Designing a minibinder against a thioredoxin-like fold protein

The target was a thioredoxin-like fold domain-containing protein from Eubacteriales.

Target sequence: MKPLLMFKLKYCGYCRRVEKYLEEIFAEKPHYRQIPLEIVDEAKEPERSRKYDYYYVPTFFLGDVKLHEGAMDRFQVEQVLEMAWQSSQSQEQSV

Starting minibinder: MEIFEKLRSLVEEYYRKNKGGNHQSSALMRALQVAIDEVLEVVKEEHPEEAEALEEAFENLMDADPETLERAYDEFMDVFDEVMELFAD

Predicted structure:
Amino acid sequence: MKPLLMFKLKYCGYCRRVEKYLEEIFAEKPHYRQIPLEIVDEAKEPERSRKYDYYYVPTFFLGDVKLHEGAMDRFQVEQVLEMAWQSSQSQEQSV
Amino acid sequence: MEIFEKLRSLVEEYYRKNKGGNHQSSALMRALQVAIDEVLEVVKEEHPEEAEALEEAFENLMDADPETLERAYDEFMDVFDEVMELFAD
């Protein structure tokens, strides 16, 4: 299963709102917890972050594919989770 | 001190760009994080309580909604100026 990456910065208010939405959505839809989510602090891991092409935080990547860049409302966060979930289901389920 | 003026300049830029309620470039946010961390590291060595107050005011500013941004900015700058006085004298 491809990892879902969220790039953030410590003091980014938009990033903190997204993290709050993630907790709310995981409580409502526990199956999303199976998604391997990794939250990457750009300042703590600058070499890793430079491998990805983005300009705004927060930004989500599924593997090497950017799913969203910039501020997000709750619906957009849920859509990112659903895209990552659907990707994992395509790999795990027989057609 | 040069690190203090750098932080002030970046916070002023943040306020100008965000008082219309808009998105944050990672470049500006990264510069802010570097600048605030440098200042906090210096301040907390001798004034740990004041460093905590400065960080809290900064976090409130970064979390502020468009309606509260100006107040949060003014409060941060008040705390920041008080901290700068500790190092000017």

Every structure and outcome described here was predicted by computer rather than measured.

The first mutant put glutamine in place of the binder's His23 and leucine in place of Met29. It was superior by the score and became the working design. The starting binder had no reliable placement on the target, but now Gln23, in a loop, lay against target Tyr14 and Tyr56 and hydrogen-bonded to the backbone of Val57 and Ala71. An amide suits exposed backbone because it can both donate and accept hydrogen bonds. Leu29, in helix 2, only grazed target Leu9 and Val57, though neither change was tested alone.

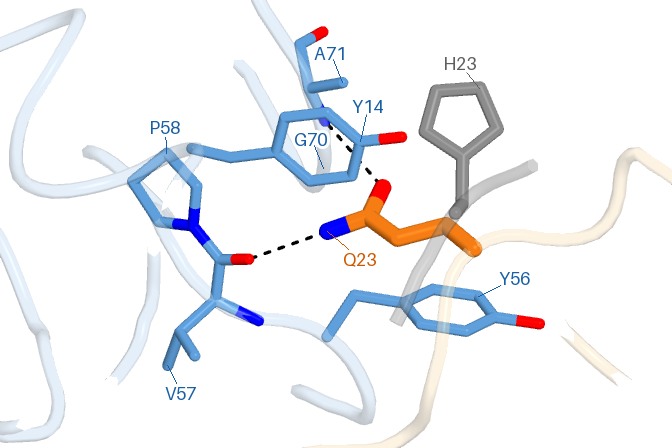
Glutamine (orange) in place of His23 (gray), with target residues including Tyr14, Tyr56, Val57 and Ala71 in blue. Dashes in these pictures mark polar contacts in a single prediction; a bond that most other predictions lack is treated as absent in the text.

Asparagine in place of Asp37, with histidine in place of Asp65, came out about level by the score and was not kept. Position 37, in helix 2, brushed target Tyr11 either way, while loop residue 65 went from no stable contact to a faint one with target Arg17. Binder Gln23 lost its hydrogen bonds and its contact with target Tyr14, but its neighbors Gln24 and Ser25 gained contacts, which may have compensated.

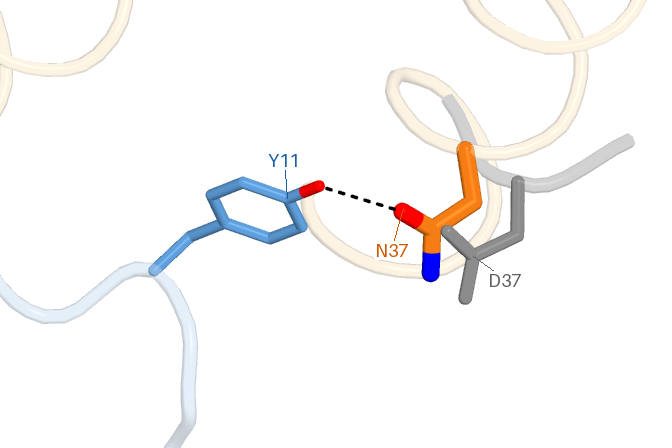
Asparagine in place of Asp37, beside target Tyr11.

A mutant with leucine in place of Gln23, alanine in place of Leu40 and valine in place of Phe58 was inferior by the score. It could not be placed with confidence. Leucine cannot make the side-chain hydrogen bonds of Gln23, and the other changes shrank residues near target Tyr11, which Phe58 had pressed against and Leu40 had skimmed. Any of these could have mattered.

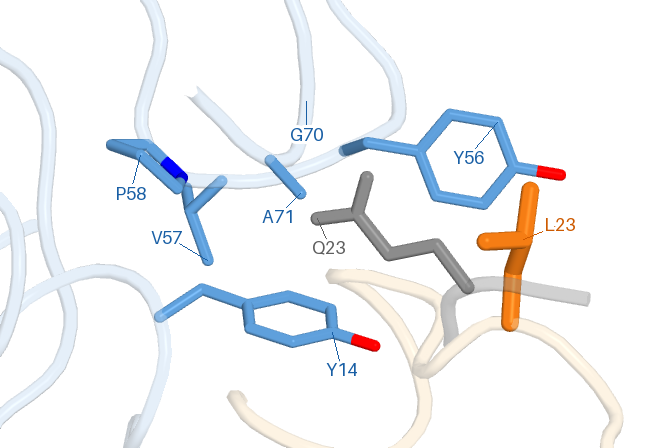
Leucine in place of Gln23, among target Tyr14, Tyr56, Val57 and Ala71.

Leucine in place of Ser25 was also inferior by the score. This loop serine had rested on target Tyr55, and with leucine no dependable binding mode emerged. The larger, branched side chain may have fitted poorly there.

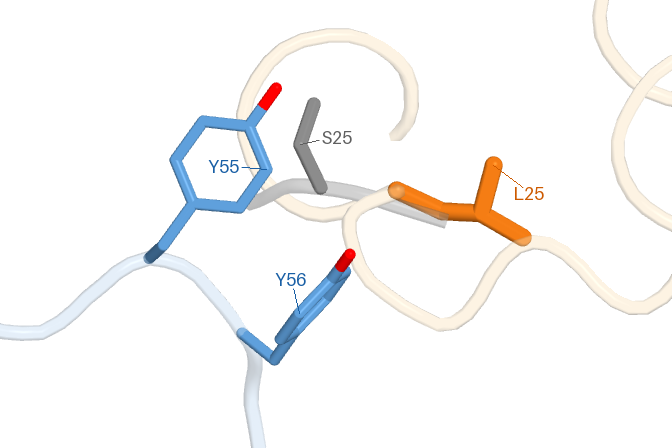
Leucine in place of Ser25, overlaid on the earlier design's pose near target Tyr55 and Tyr56.

Next came phenylalanine in place of Gln24 and aspartate in place of both Glu55 and Glu59, a combination inferior by the score. Its position on the target was uncertain. Loop residue Gln24 had hardly reached target Tyr56, whereas in helix 3, Glu55 had hydrogen-bonded to target Tyr11 and Glu59 had leaned on it. Aspartate keeps the charge but is shorter and less favorable in helices, which may have contributed.

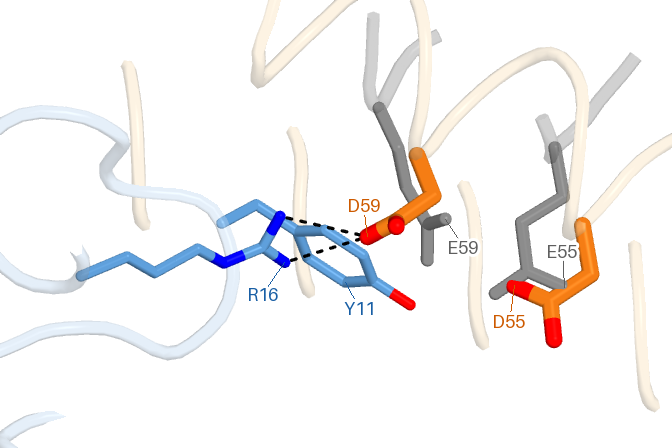
Aspartate in place of Glu55 and Glu59, with target Tyr11 and Arg16.

Asparagine in place of Gln33 proved superior by the score and was carried forward. From helix 2, the glutamine had contacted target Lys10, Tyr11 and Ala43. Asparagine instead sat against Leu9 and Tyr11 and hydrogen-bonded to the backbone of Lys10 and Tyr11. Being one carbon shorter apparently put its amide at a suitable distance, outweighing a lost hydrogen bond between binder Ser26 and target Glu42.

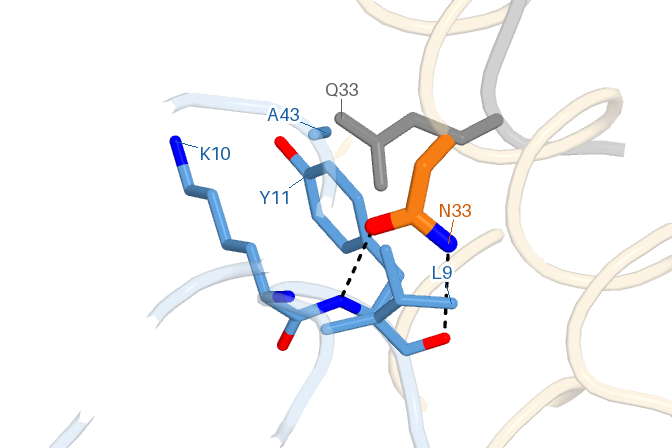
Asparagine in place of Gln33, with target Leu9, Lys10, Tyr11 and Ala43.

With tryptophan in place of Ser26 and methionine in place of Leu40, both in helix 2, the mutant was inferior by the score. Ser26 had hydrogen-bonded to the backbone of target Tyr55 and touched Val57. Tryptophan spread over Tyr14, Tyr55, Tyr56 and Val57 without those bonds, and Met40 made no lasting contact. The binder shifted, and although its Leu29 and Arg30 gained contacts, Gln23 lost its tyrosine packing and its bond to target Val57. The bulky ring probably displaced it.

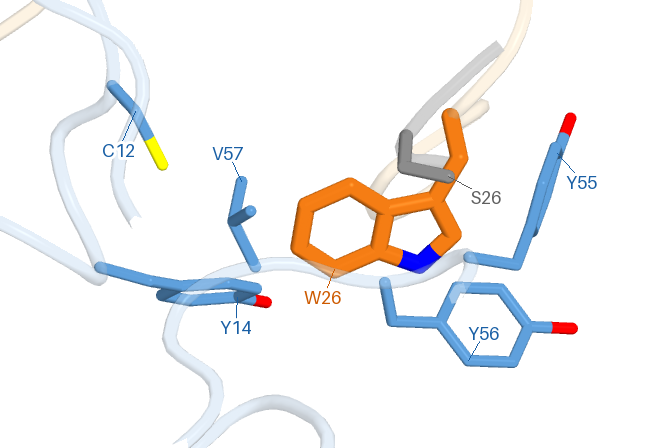
Tryptophan in place of Ser26, with the old binder overlaid on the new pose near target Tyr14, Tyr55, Tyr56 and Val57.

Arginine in place of Gln24, phenylalanine in place of Glu55 and leucine in place of Phe58 together were inferior by the score. Phe55 still met target Tyr11 but lacked the glutamate's hydrogen bond to it and salt bridge to Lys10, while Leu58 fell out of contact. Arg24 settled on target Tyr14, and binder Gln23 again lost its tyrosine packing and its bond to Val57. Gains elsewhere, including a salt bridge from binder Asp37 to target Lys10, evidently did not compensate.

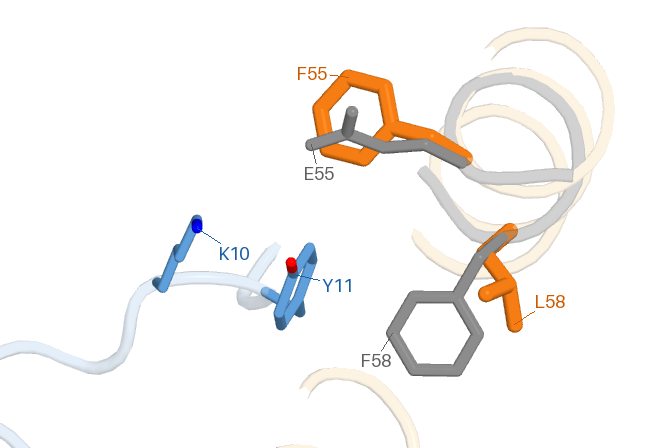
Phenylalanine in place of Glu55 and leucine in place of Phe58, with target Lys10 and Tyr11.

Tried alone, leucine in place of Phe58 left the score essentially unchanged, so phenylalanine stayed. Here leucine did reach target Tyr11, suggesting that an aromatic ring was unnecessary and that the previous result involved the other changes. A salt bridge from binder Asp65 to target Arg17 disappeared at no evident cost.

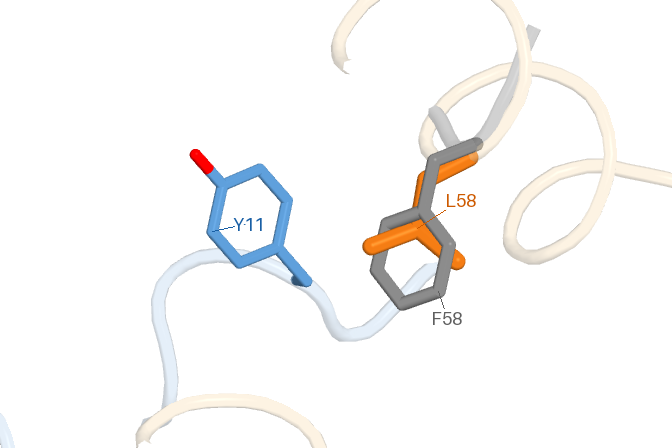
Leucine in place of Phe58, beside target Tyr11.

Glycine in place of Arg30, tyrosine in place of Asn33 and glutamate in place of Asp65 gave a mutant far inferior by the score. No trustworthy complex was predicted. Arg30 had lain against target Leu9 and paired with Glu42, Asn33 had bonded to the target backbone, and Asp65 had paired with target Arg17. Glycine tends to destabilize helices and tyrosine cannot mimic a compact amide, so those two changes were the likelier causes.

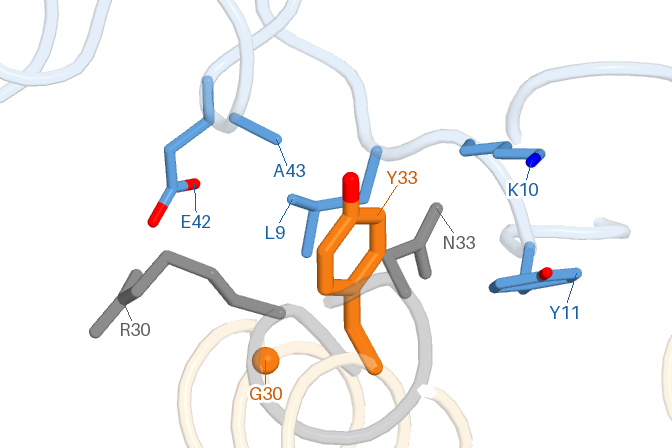
Tyrosine in place of Asn33 and glycine in place of Arg30, with target Leu9, Lys10, Tyr11 and Glu42.

The score was about the same with asparagine in place of Arg30, glutamine in place of Met62 and glutamate in place of Asp65, and the working design stood. Asn30 stayed against target Leu9 and replaced the Glu42 salt bridge with a hydrogen bond. Gln62, in helix 3, retained contact with target Tyr11 but lost the backbone bond to Gly13. Glu65 still paired with target Arg17, while binder Glu55 lost its bridge to Lys10. The lost polar contacts seemed dispensable here.

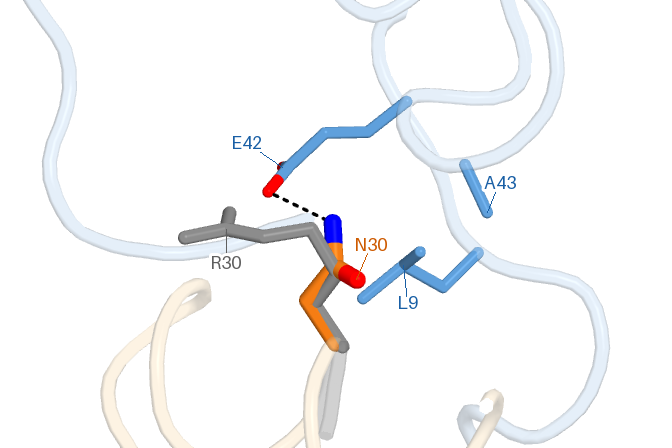
Asparagine in place of Arg30, with target Leu9, Glu42 and Ala43.

Alanine in place of Ser26 was superior by the score and entered the working design. It gave up the hydroxyl's bond to target Tyr55 but kept the bond between their backbones, and it nestled against Tyr56 as well as Val57. Binder Gln23 gained packing with target Ala71, while Arg30 slipped off target Leu9. A small, nonpolar, helix-favoring residue plausibly suited a spot where tryptophan had seemed too large.

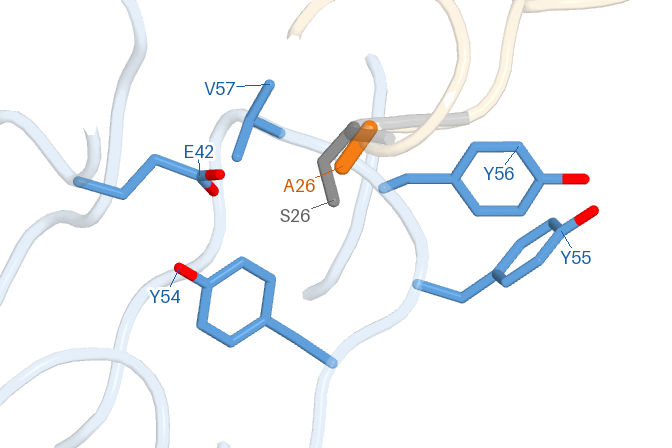
Alanine in place of Ser26, with target residues including Tyr55, Tyr56 and Val57.

Leucine in place of Arg30 was likewise superior by the score, and was kept. It exchanged the salt bridge with target Glu42 for packing against Leu9 and Ala43. Covering this nonpolar patch was probably worth more than a charge pair competing with water, consistent with the bridge having been expendable in the asparagine mutant.

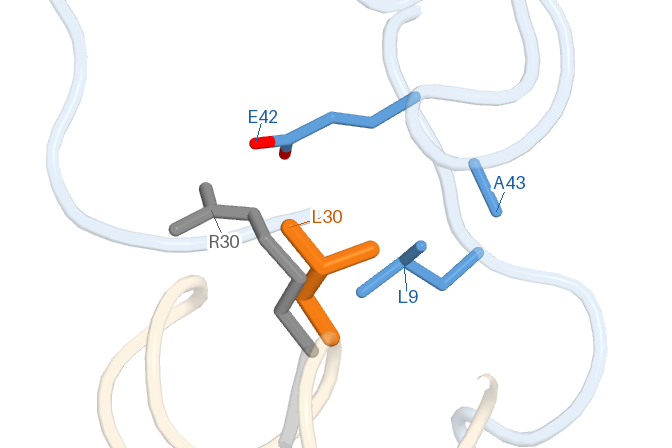
Leucine in place of Arg30, with target Leu9, Glu42 and Ala43.

Proline in place of Gln24 turned out inferior by the score. Glutamine had only skimmed target Tyr56, and proline skimmed Tyr14 and Tyr56, so the contacts did not explain the result. Proline may have restricted the loop next to binder Gln23 unfavorably.

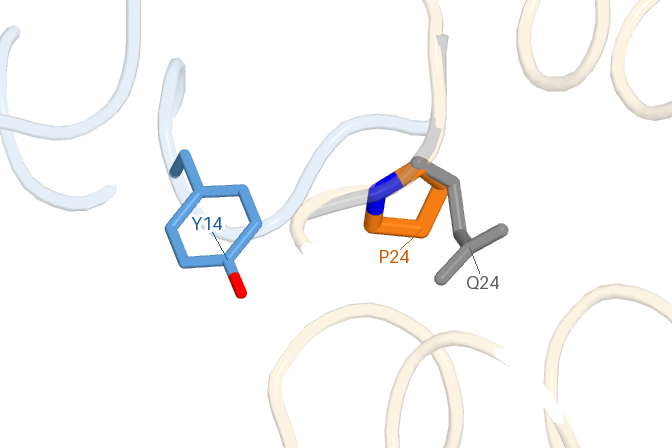
Proline in place of Gln24, near target Tyr14.

A mutant combining proline in place of Ser25, phenylalanine in place of Glu59 and arginine in place of Glu82 was superior by the score, and all three changes were adopted. Pro25 rested on target Tyr55, which serine by then only brushed. Phe59 kept the contact with target Tyr11 and added Arg16, and binder Met62 regained its backbone bond to target Gly13. Position 82, in helix 4, had no consistent contact before or after. Proline often stacks well on tyrosine, as phenylalanine does on arginine, but no single change could be credited.

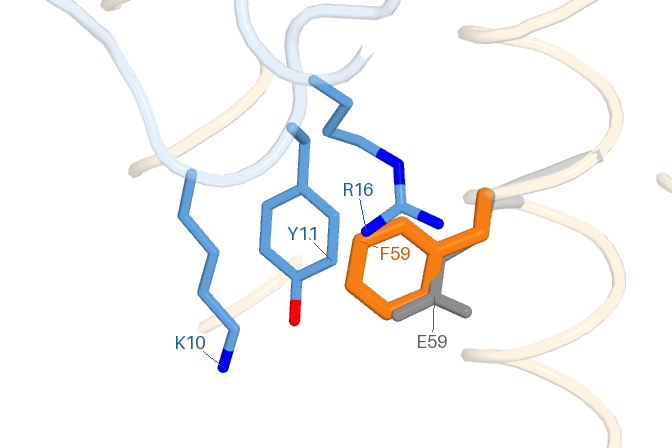
Phenylalanine in place of Glu59, with target Lys10, Tyr11 and Arg16.

Leucine in place of both Gln24 and Phe59, with serine in place of Asp63, was far inferior by the score. Leu24 remained marginal at target Tyr56, and Leu59 still met Tyr11 and Arg16. The clearest difference was in helix 3, where Asp63 had lain against target Arg16 in a salt bridge and serine only grazed Gly13, Arg16 and Arg17. Losing an acid beside two arginines was a plausible cause, though it was not isolated.

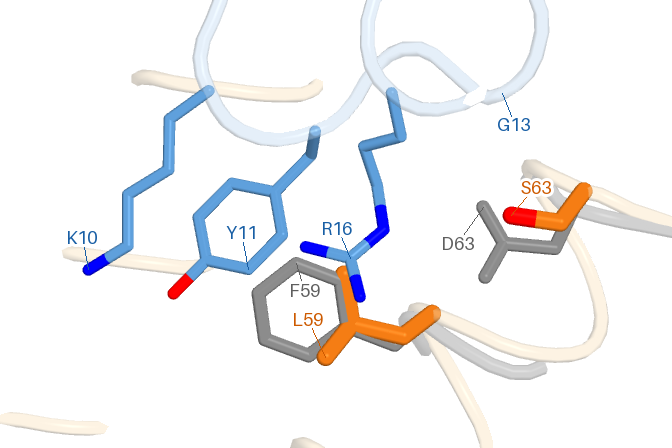
Leucine in place of Phe59 and serine in place of Asp63, with target Lys10, Tyr11, Gly13 and Arg16.

The best design overall carried Gln23, Pro25, Ala26, Leu29, Leu30, Asn33, Phe59 and Arg82. It was far superior to the start by the score and had a confidently predicted interface.

Final sequence: MEIFEKLRSLVEEYYRKNKGGNQQPAALLLALNVAIDEVLEVVKEEHPEEAEALEEAFFNLMDADPETLERAYDEFMDVFDRVMELFAD

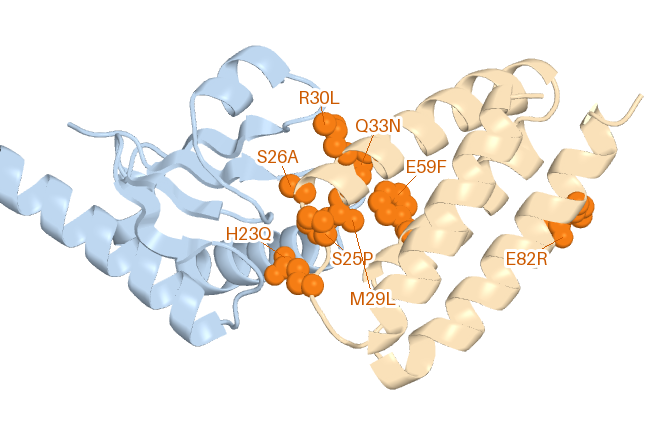
The whole final complex, with the target in pale blue, the binder in pale orange and side chains that differ from the start as orange spheres.

For this target, the predictions favored amides that reached its backbone: binder Gln23 for Val57 and Ala71, and the shorter Asn33 for Lys10 and Tyr11. Between them they favored nonpolar residues of matched size, with alanine at 26 against target Tyr56 and Val57 and leucine at 30 over Leu9 and Ala43. Binder Pro25 on target Tyr55 and Leu29 on Cys12 fitted that pattern, although, like Gln23, they arrived alongside other changes.

Target Tyr11 was the hub of the modelled interface, surrounded by binder Asn33, Ile36, Glu55, Phe58, Phe59 and Met62. The favored arrangement was mostly hydrophobic, with leucine tolerated at 58 and a glutamate at 55 long enough to bond to Tyr11 and Lys10. Binder Asp63 and Asp65 paired with target Arg16 and Arg17 respectively, and the former looked more worth preserving.

The predictions disfavored proline at 24 and leucine at 25. With less certainty, because the changes came in groups, they also argued against bulky rings at 26 or 33, glycine at 30, shortening or removing the acid at 55, removing it at 63, and replacing Gln23 with a side chain unable to hydrogen-bond.